# Nanobody variants against a secreted protein

Target, a secreted protein: MKKLVTGGLIAAGITLGLIGAPSASAEYMTICPSQVSAVVTANTSCGFADNVFRGFYGQPGWSPLVYSPATGKVYRMHCAPATTTNWGEAKRCWGIGYGGDLLVVYID

Starting nanobody, numbered sequentially along the chain: EVQLLESGGGLVQPGGSLRLSCAASGFNLEGYFMSWVRQAPGKGPEWVSGIIARFGVTYYADSVQGRFTISRDNSKNTLYLQMNSLRAEDTAVYYCARNSSGDITAIDIIRDIDSRGQGTLVTVSS

Co-folded model of the target and the binder:
């Protein structure tokens, strides 16, 4: 269930112009079985992405605390509105892992 | 002073259920990320479940997802763990734990425990 993401908030690295071609899309998300979250970076899992969904809607503001089953840690995520082809009002949520790695998921 | 007192452990057969309680005093649960952590003989501590006590948002380790339920009663300042479909590998001493409330990018739940109780033993054996 990999889907192309065309949100303007994800301009880094994908703004080389050539990524906008029909066959050369810049960012892919894989929609999780729950249908309310999607993984982007290899260091995220659907368990984590679903937790980002639950965390976002269960906490005030746009920066939820979210547990990652893959790493055994809780991350402060930072979410912002994003446009996807699958969800009209998605949120792109990012965080920084223990080693400095970027964590990116999308939620509906 | 901060105190966490676990209870409800015991001997149970595989497939059985137990309910653990953790009475907190010296602080309000609502201010913290609260966890259940277990330690099996000869192993390091393993995080089981956590809850953002103010909002009731819950998280679970993959090993217990669907079988265990964390909850709290803020008016009684008490944390709970309902354990169903117990297995031999669930045998451990179970601790109630509080994580530091600092504003940080990430929390290592196990290494950042600032308070925990004495633990309650759960033995799952036929």
């Amino acid at each position: 269930m990999k889907k192309l993401v065309t949100g303007g908030l994800i301009a880094a690295g994908i703004t080389l112009g050539l990524i906008g071609a029909p066959s050369a899309s810049a960012e892919y998300m894989t929609i999780c079985p729950s249908q309310v979250s999607a993984v982007v970076t290899a260091n995220t899992s659907c368990g984590f992405a679903d937790n980002v969904f639950r965390g976002f809607y269960g906490q005030p503001g746009w920066s939820p605390l979210v547990y990652s089953p893959a790493t055994g840690k809780v991350y402060r995520m930072h979410c912002a509105p994003a446009t996807t082809t699958n969800w009209g009002e998605a949120k792109r949520c990012w965080g920084i892992g223990y080693g400095g790695d970027l964590l990116v998921v999308y939620i509906d | 002073e901060v105190q966490l007192l676990e209870s409800g452990g015991g001997l149970v057969q595989p497939g059985g259920s137990l309910r653990l309680s953790c009475a907190a005093s010296g602080f309000n649960l609502e201010g913290y990320f609260m966890s259940w952590v277990r330690q099996a003989p000869g192993k390091g501590p393993e995080w089981v479940s956590g809850i953002i006590a103010r909002f009731g948002v819950t998280y679970y380790a993959d090993s217990v997802q669907g079988r265990f339920t964390i909850s709290r009663d803020n008016s009684k300042n008490t944390l709970y763990l309902q354990m169903n479909s117990l297995r031999a590998e669930d045998t451990a001493v179970y601790y109630c734990a509080r994580n530091s409330s600092g504003d940080i990018t990430a929390i290592d739940i196990i290494r950042d425990i600032d308070s925990r109780g004495q633990g309650t033993l759960v033995t799952v054996s036929s």

All structures and outcomes here were computed predictions, with no experiments behind them.

## The CDR2 and CDR3 loops

Round 1 made two swaps in the binder, V57I/A106I, in CDR2 and CDR3 respectively, and was inferior to the start by the score. V57 had rested against target G58, and A106 against target Y75. The variant could not be placed reliably on the target, and the effects of the two larger side chains could not be separated.

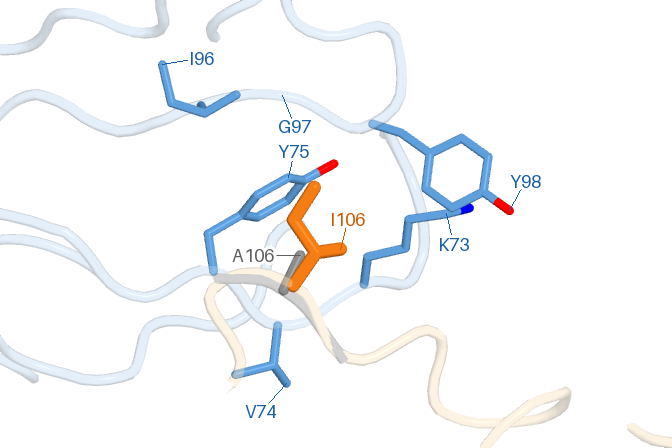
A106I near target K73, Y75 and Y98, with the old side chain gray, the new one orange and target residues blue. In every panel, a dashed line is a polar contact in that particular model; the description keeps to bonds found in a majority of the models.

In round 2, F55R in CDR2 was predicted to be highly damaging. The phenylalanine had lain against target Q59 and P60, whereas the arginine variant had no dependable pose. A flexible, charged side chain was probably a poor match for the nonpolar proline ring.

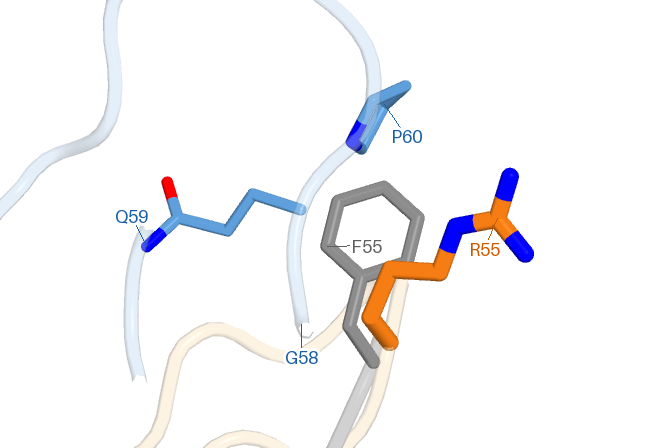
F55R beside target G58, Q59 and P60.

Round 3 tried A106V/I107F in CDR3, and the modelled interaction got much stronger. Where alanine had touched only target Y75, valine also reached K73, G97 and Y98. F107 kept the main-chain hydrogen bond to target V74 and added packing against that residue. Binder I109 gained a main-chain hydrogen bond with target G72, and binder D112 a hydrogen bond to target Y98. Fuller packing seemed to seat the whole loop, though neither swap could be credited alone. Both were carried forward.

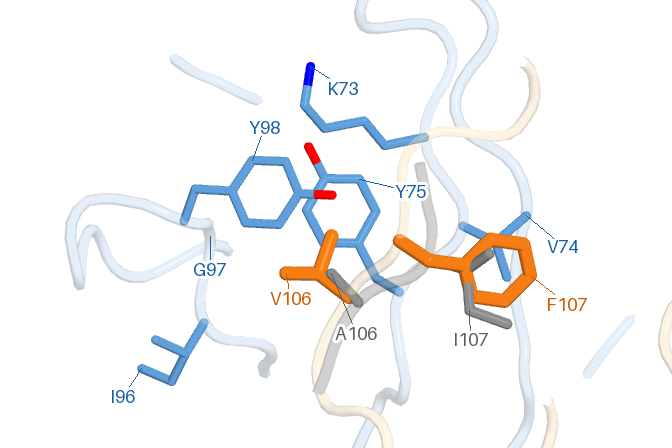
A106V/I107F with target K73, V74, Y75, G97 and Y98.

With V106I in round 4, the binder was predicted to bind more weakly than the best design so far. Isoleucine met the same target residues as valine (K73, Y75, G97 and Y98), so the contacts did not explain the decline. The site may have had little room for another carbon.

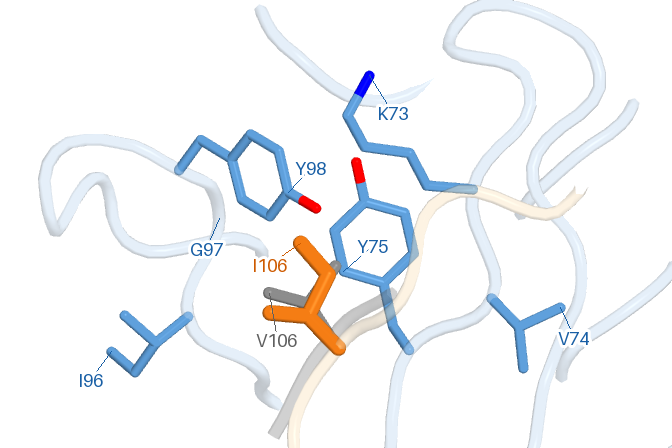
V106I among target K73, Y75, G97 and Y98.

Round 5, T105D in CDR3, was predicted to be strongly deleterious. Threonine had formed a main-chain hydrogen bond with target R76 and leaned on target I96. Aspartate gave no credible complex, perhaps because its short side chain held a charge too close to the paired backbones and the nonpolar I96.

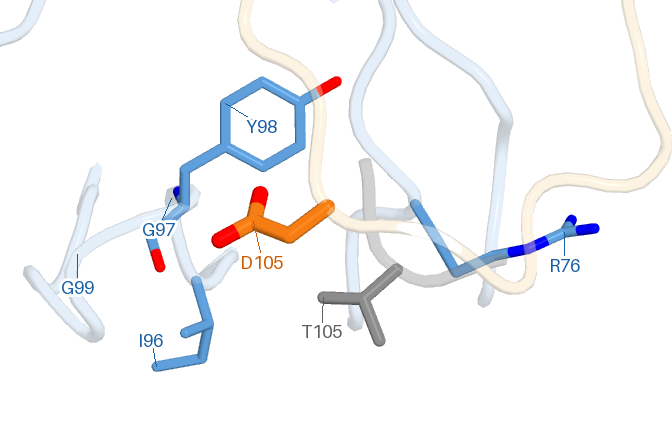
T105D laid onto the earlier design's pose, near target R76 and I96.

The CDR2 swap Y59E, in round 6, was inferior by the score. Tyrosine had packed against target N51, V66 and Y67 and hydrogen-bonded to the backbone of target L65. Glutamate retained the Y67 contact and formed a salt bridge with target R54, which apparently did not make up for the ring's broad coverage and the lost hydrogen bond.

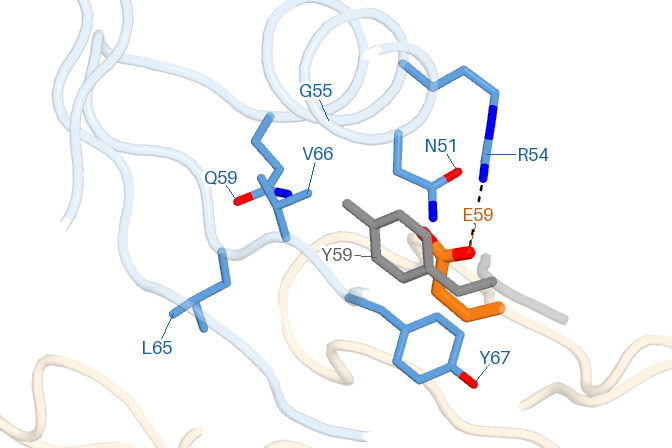
Y59E with target N51, R54, L65, V66 and Y67.

Round 7 introduced F107R, and the modelled interaction got much weaker. Phenylalanine had engaged target V74 through both packing and a backbone hydrogen bond. Arginine could in principle make the same bond, yet no reliable pose emerged, suggesting that this spot beside a valine suited a nonpolar side chain.

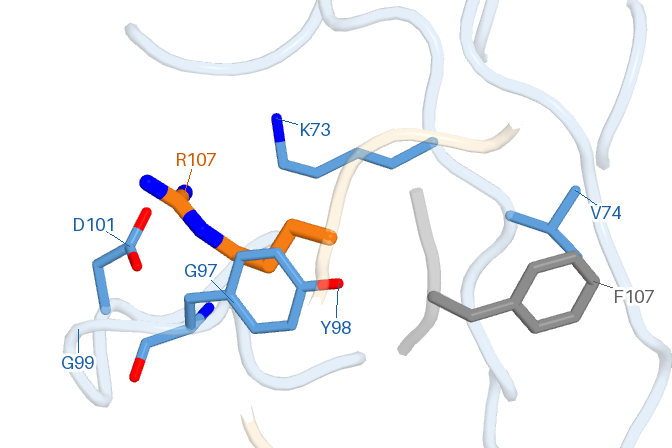
F107R overlaid on the earlier design's pose, near target K73, V74 and Y98.

In round 8, D112T, late in CDR3, was far inferior by the score. The hydrogen bond to target Y98 disappeared, and threonine found no lasting partner. Binder I52 also lost its contact with target L65. The carboxylate probably served as an anchor that a neutral hydroxyl could not replace.

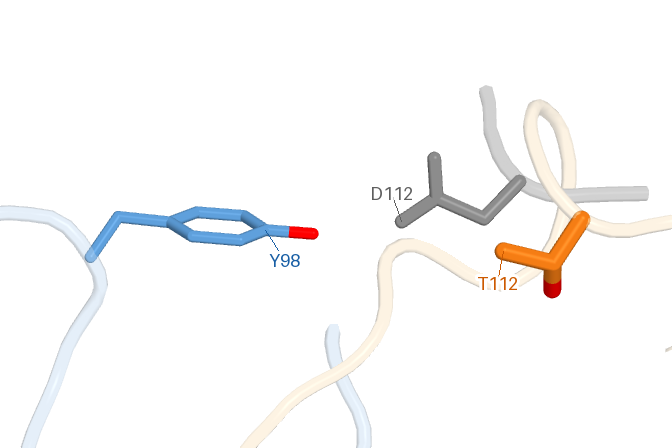
D112T beside target Y98.

## CDR1

Round 9 tested F33D, which was predicted to be severely damaging. The ring had covered part of target V74, the same residue that binder F107 touched. With aspartate, the binder's placement became uncertain. A likely cause was the exchange of hydrophobic packing for a charge that would be costly to bury.

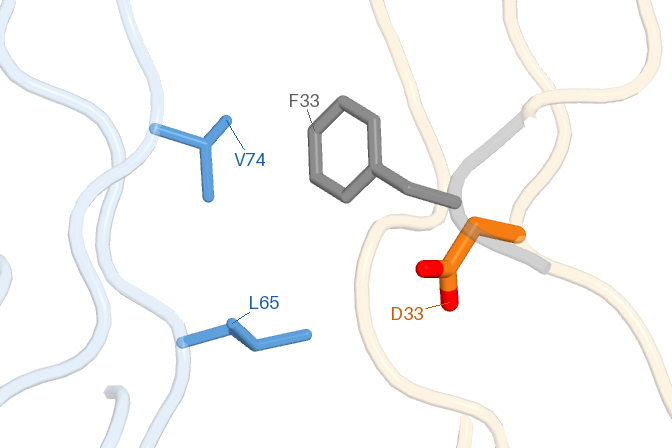
F33D near target L65 and V74.

## CDR3 position 105 and CDR2 position 55

In round 10, the T105E variant was predicted to bind much more tightly. Glutamate preserved the main-chain hydrogen bond with target R76, gave up the packing on I96 and gained a hydrogen bond to target H78. Further along, binder I109 moved its packing from target V74 to G72. Since aspartate had fared so poorly with the same charge, reach seemed the key: an extra methylene could carry the carboxylate out to the histidine. T105E joined A106V/I107F in the best design so far.

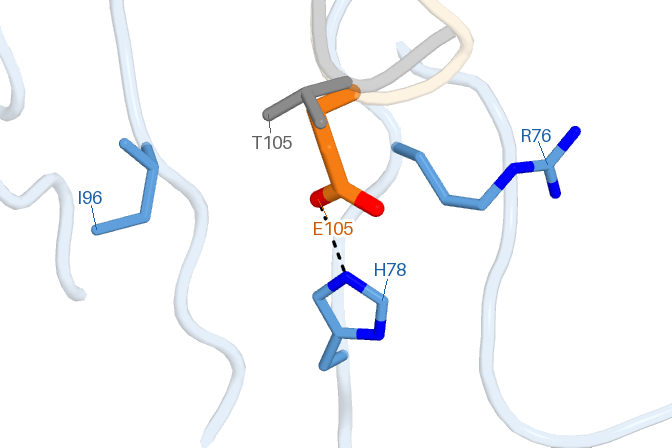
T105E with target R76, H78 and I96.

Round 11, F55V, was predicted to be neutral. Valine only grazed target G58, Q59 and P60, whereas phenylalanine had sat against the latter two. That packing therefore appeared dispensable, and the earlier trouble with arginine more likely came from its charge or length than from loss of the ring. F55 was retained.

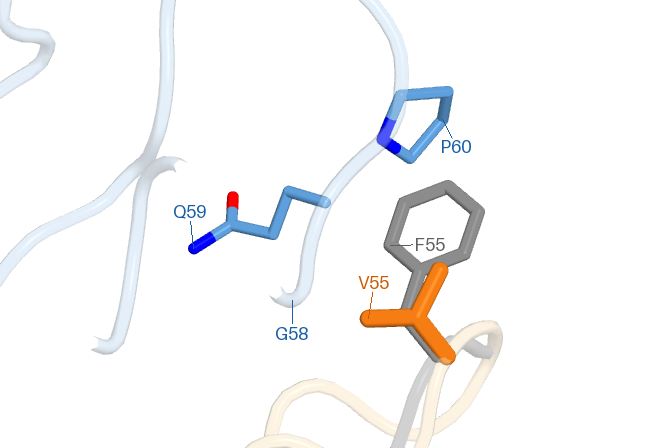
F55V beside target G58, Q59 and P60.

## CDR3 positions 107 to 111

D108G, in round 12, made the modelled interaction much weaker. Aspartate had formed a salt bridge with target K73, and the glycine variant had no trustworthy pose. Both the missing charge and a more flexible backbone could have contributed.

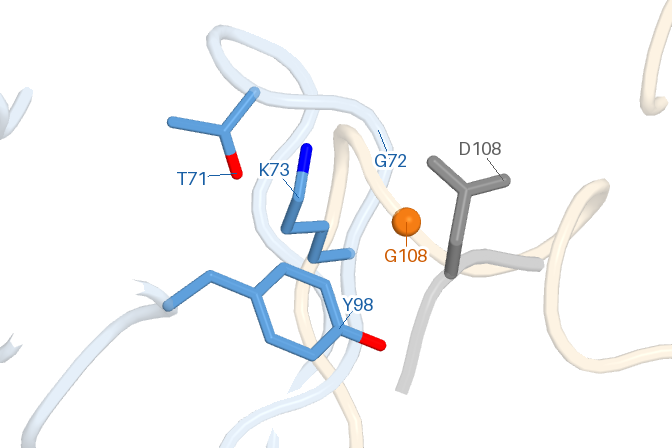
D108G laid onto the earlier design's pose, near target G72, K73 and Y98.

Round 13 tried D108T, which was far inferior to the best design so far by the score. Threonine hydrogen-bonded to target Y98 through both backbone and side chain, but the salt bridge to target K73 was gone. Binder I109 also shifted from target G72 back to V74. Together with the glycine result, this suggested that the charge pair mattered more than added neutral hydrogen bonds.

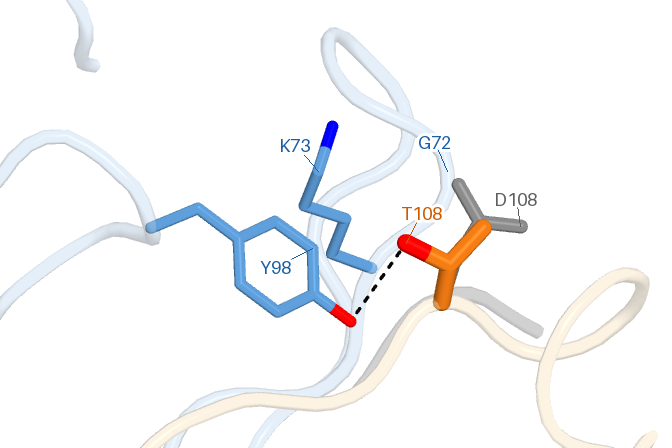
D108T with target G72, K73 and Y98.

In round 14, R111I was predicted to be highly deleterious. Arginine had only brushed target Y98, yet the isoleucine variant could not be positioned with confidence. Direct contacts did not account for so large an effect. The arginine may have helped maintain the shape of CDR3.

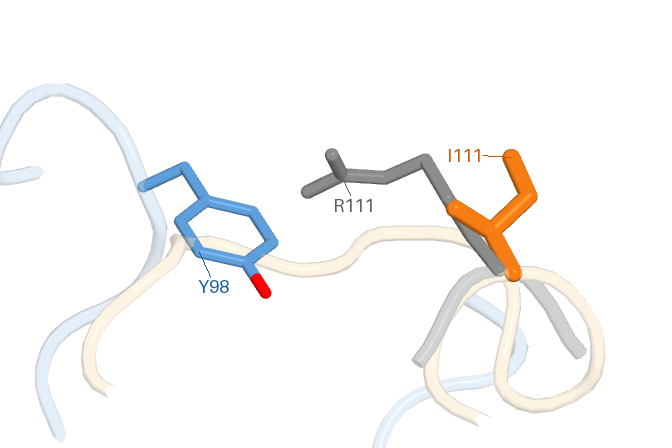
R111I overlaid on the earlier design's pose, beside target Y98.

The F107M variant of round 15 was predicted to bind more weakly. Methionine kept both the packing and the backbone hydrogen bond with target V74, but its neighbours rearranged. Binder D108 lost its salt bridge to target K73, binder I109 traded its contacts with target G72 for packing on V74, and binder R111 settled against target Y98. The rigid ring may have organized the loop better than a flexible chain could.

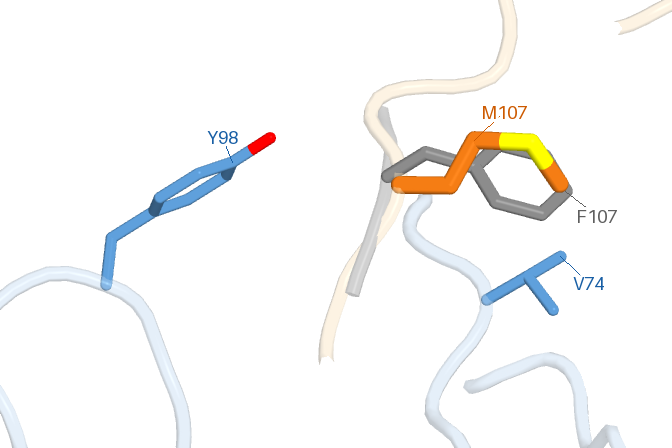
F107M with target V74 and Y98.

Round 16 brought I109P, which was predicted to be beneficial. Isoleucine had touched target Y67 and G72, with a main-chain hydrogen bond to the latter. Proline, which has no backbone NH, lacked that bond and lay against target Y67, K73 and V74. Binder Y59 and F107 both gained contact with target L65, and binder D108 added packing against K73. Proline may have stiffened the loop in a shape that fitted this surface. The swap was carried forward.

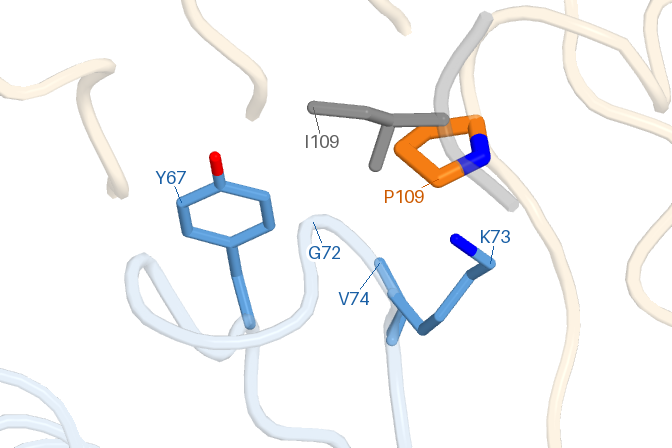
I109P among target Y67, G72, K73 and V74.

## CDR2 side chains and CDR3 position 105

In round 17, I52L/F55L was inferior by the score to the best design so far. L52 still met target Q59 and L65, and L55 still met target Q59 and P60. The unchanged contacts offered no explanation, and neither leucine was tested alone.

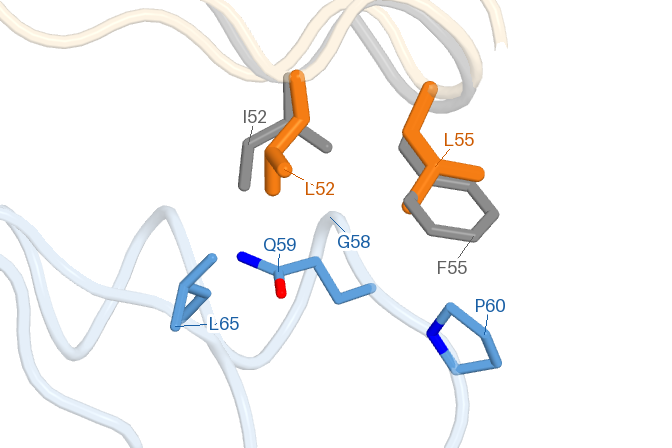
I52L/F55L with target G58, Q59, P60 and L65.

With Y59N in round 18, the modelled interaction got much weaker. Tyrosine had spanned target N51, L65, V66 and Y67 and hydrogen-bonded to the L65 backbone, while asparagine reached only Y67. The binder shifted, losing the packing of its I52 on target L65 and its V106 on target G97, along with a backbone hydrogen bond between its D108 and target Y98. These distant losses suggested that the tyrosine helped orient the whole nanobody.

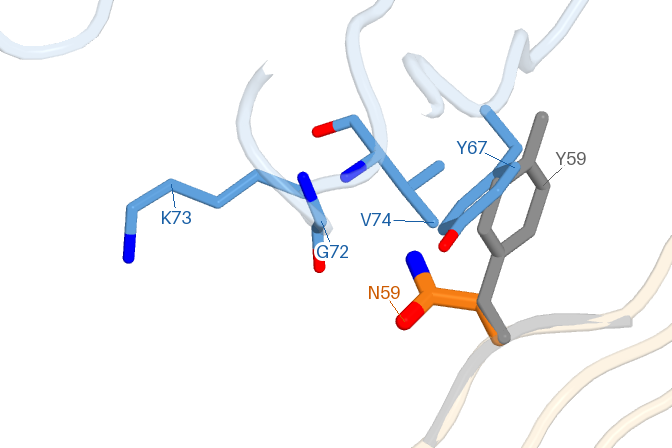
Y59N with the old binder laid onto the new pose, near target Y67, G72, K73 and V74.

Round 19 combined Y59K/E105D and was predicted to be strongly damaging. The swaps removed the tyrosine that spread across target N51 and L65 to Y67, and shortened the side chain that had reached target H78. No convincing pose resulted. Earlier rounds gave reason to suspect both swaps, but their shares could not be told apart.

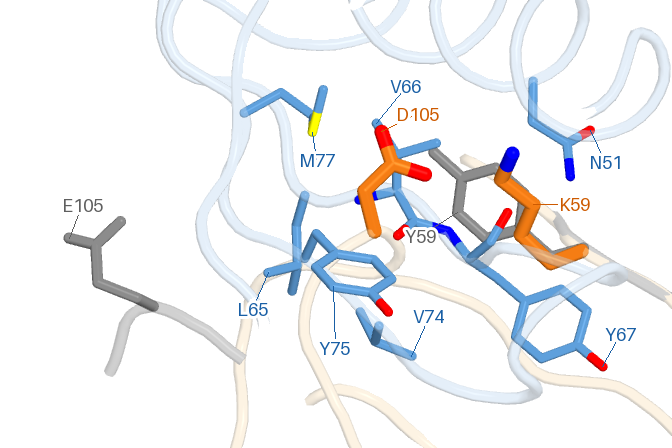
Y59K/E105D laid onto the earlier design's pose, with target N51, L65, V66, Y67 and Y75.

## The whole interface

The best design overall came from round 16. It carried T105E/A106V/I107F/I109P, was far superior to the start by the score, and had a confidently predicted interface.

Final sequence: EVQLLESGGGLVQPGGSLRLSCAASGFNLEGYFMSWVRQAPGKGPEWVSGIIARFGVTYYADSVQGRFTISRDNSKNTLYLQMNSLRAEDTAVYYCARNSSGDIEVFDPIRDIDSRGQGTLVTVSS

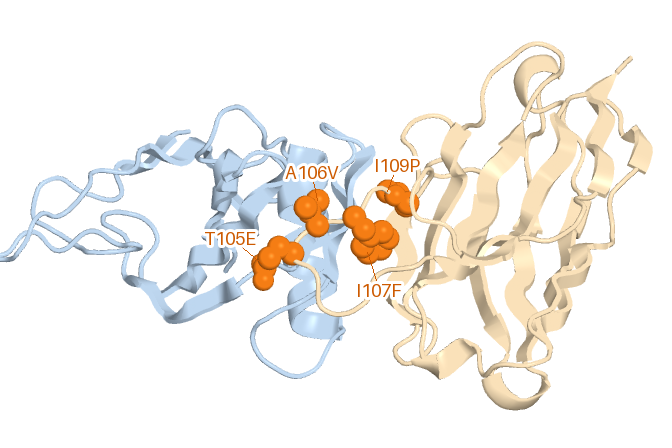
The final complex, with the target pale blue, the binder pale orange and the side chains that differ from the start as orange spheres.

The predictions favored a CDR3 that paired its backbone with the target strand at V74 and R76 and backed this with closely fitted nonpolar side chains. In the binder, that meant valine at 106 among target K73, Y75, G97 and Y98, phenylalanine at 107 over target L65 and V74, and proline at 109 against target Y67, K73 and V74. They also favored acidic residues with specific partners: binder E105 for target H78, D108 for target K73 and D112 for target Y98. Binder R111 was preferred to isoleucine despite making little direct contact.

Outside CDR3, the preferred binder kept aromatic rings at Y59, across target N51 and L65 to Y67, and at F33, on target V74. Binder I52, V57 and framework W47 added packing, though none was varied alone. Position 55 accepted either phenylalanine or valine.

The predictions argued against the charged replacements tried at binder positions 33, 55, 59 and 107, and against asparagine at 59 or removal of the acids at 108 and 112. Even close substitutes, such as aspartate for glutamate at 105 or isoleucine for valine at 106, were disfavored, so side-chain length appeared to matter as well as chemical class.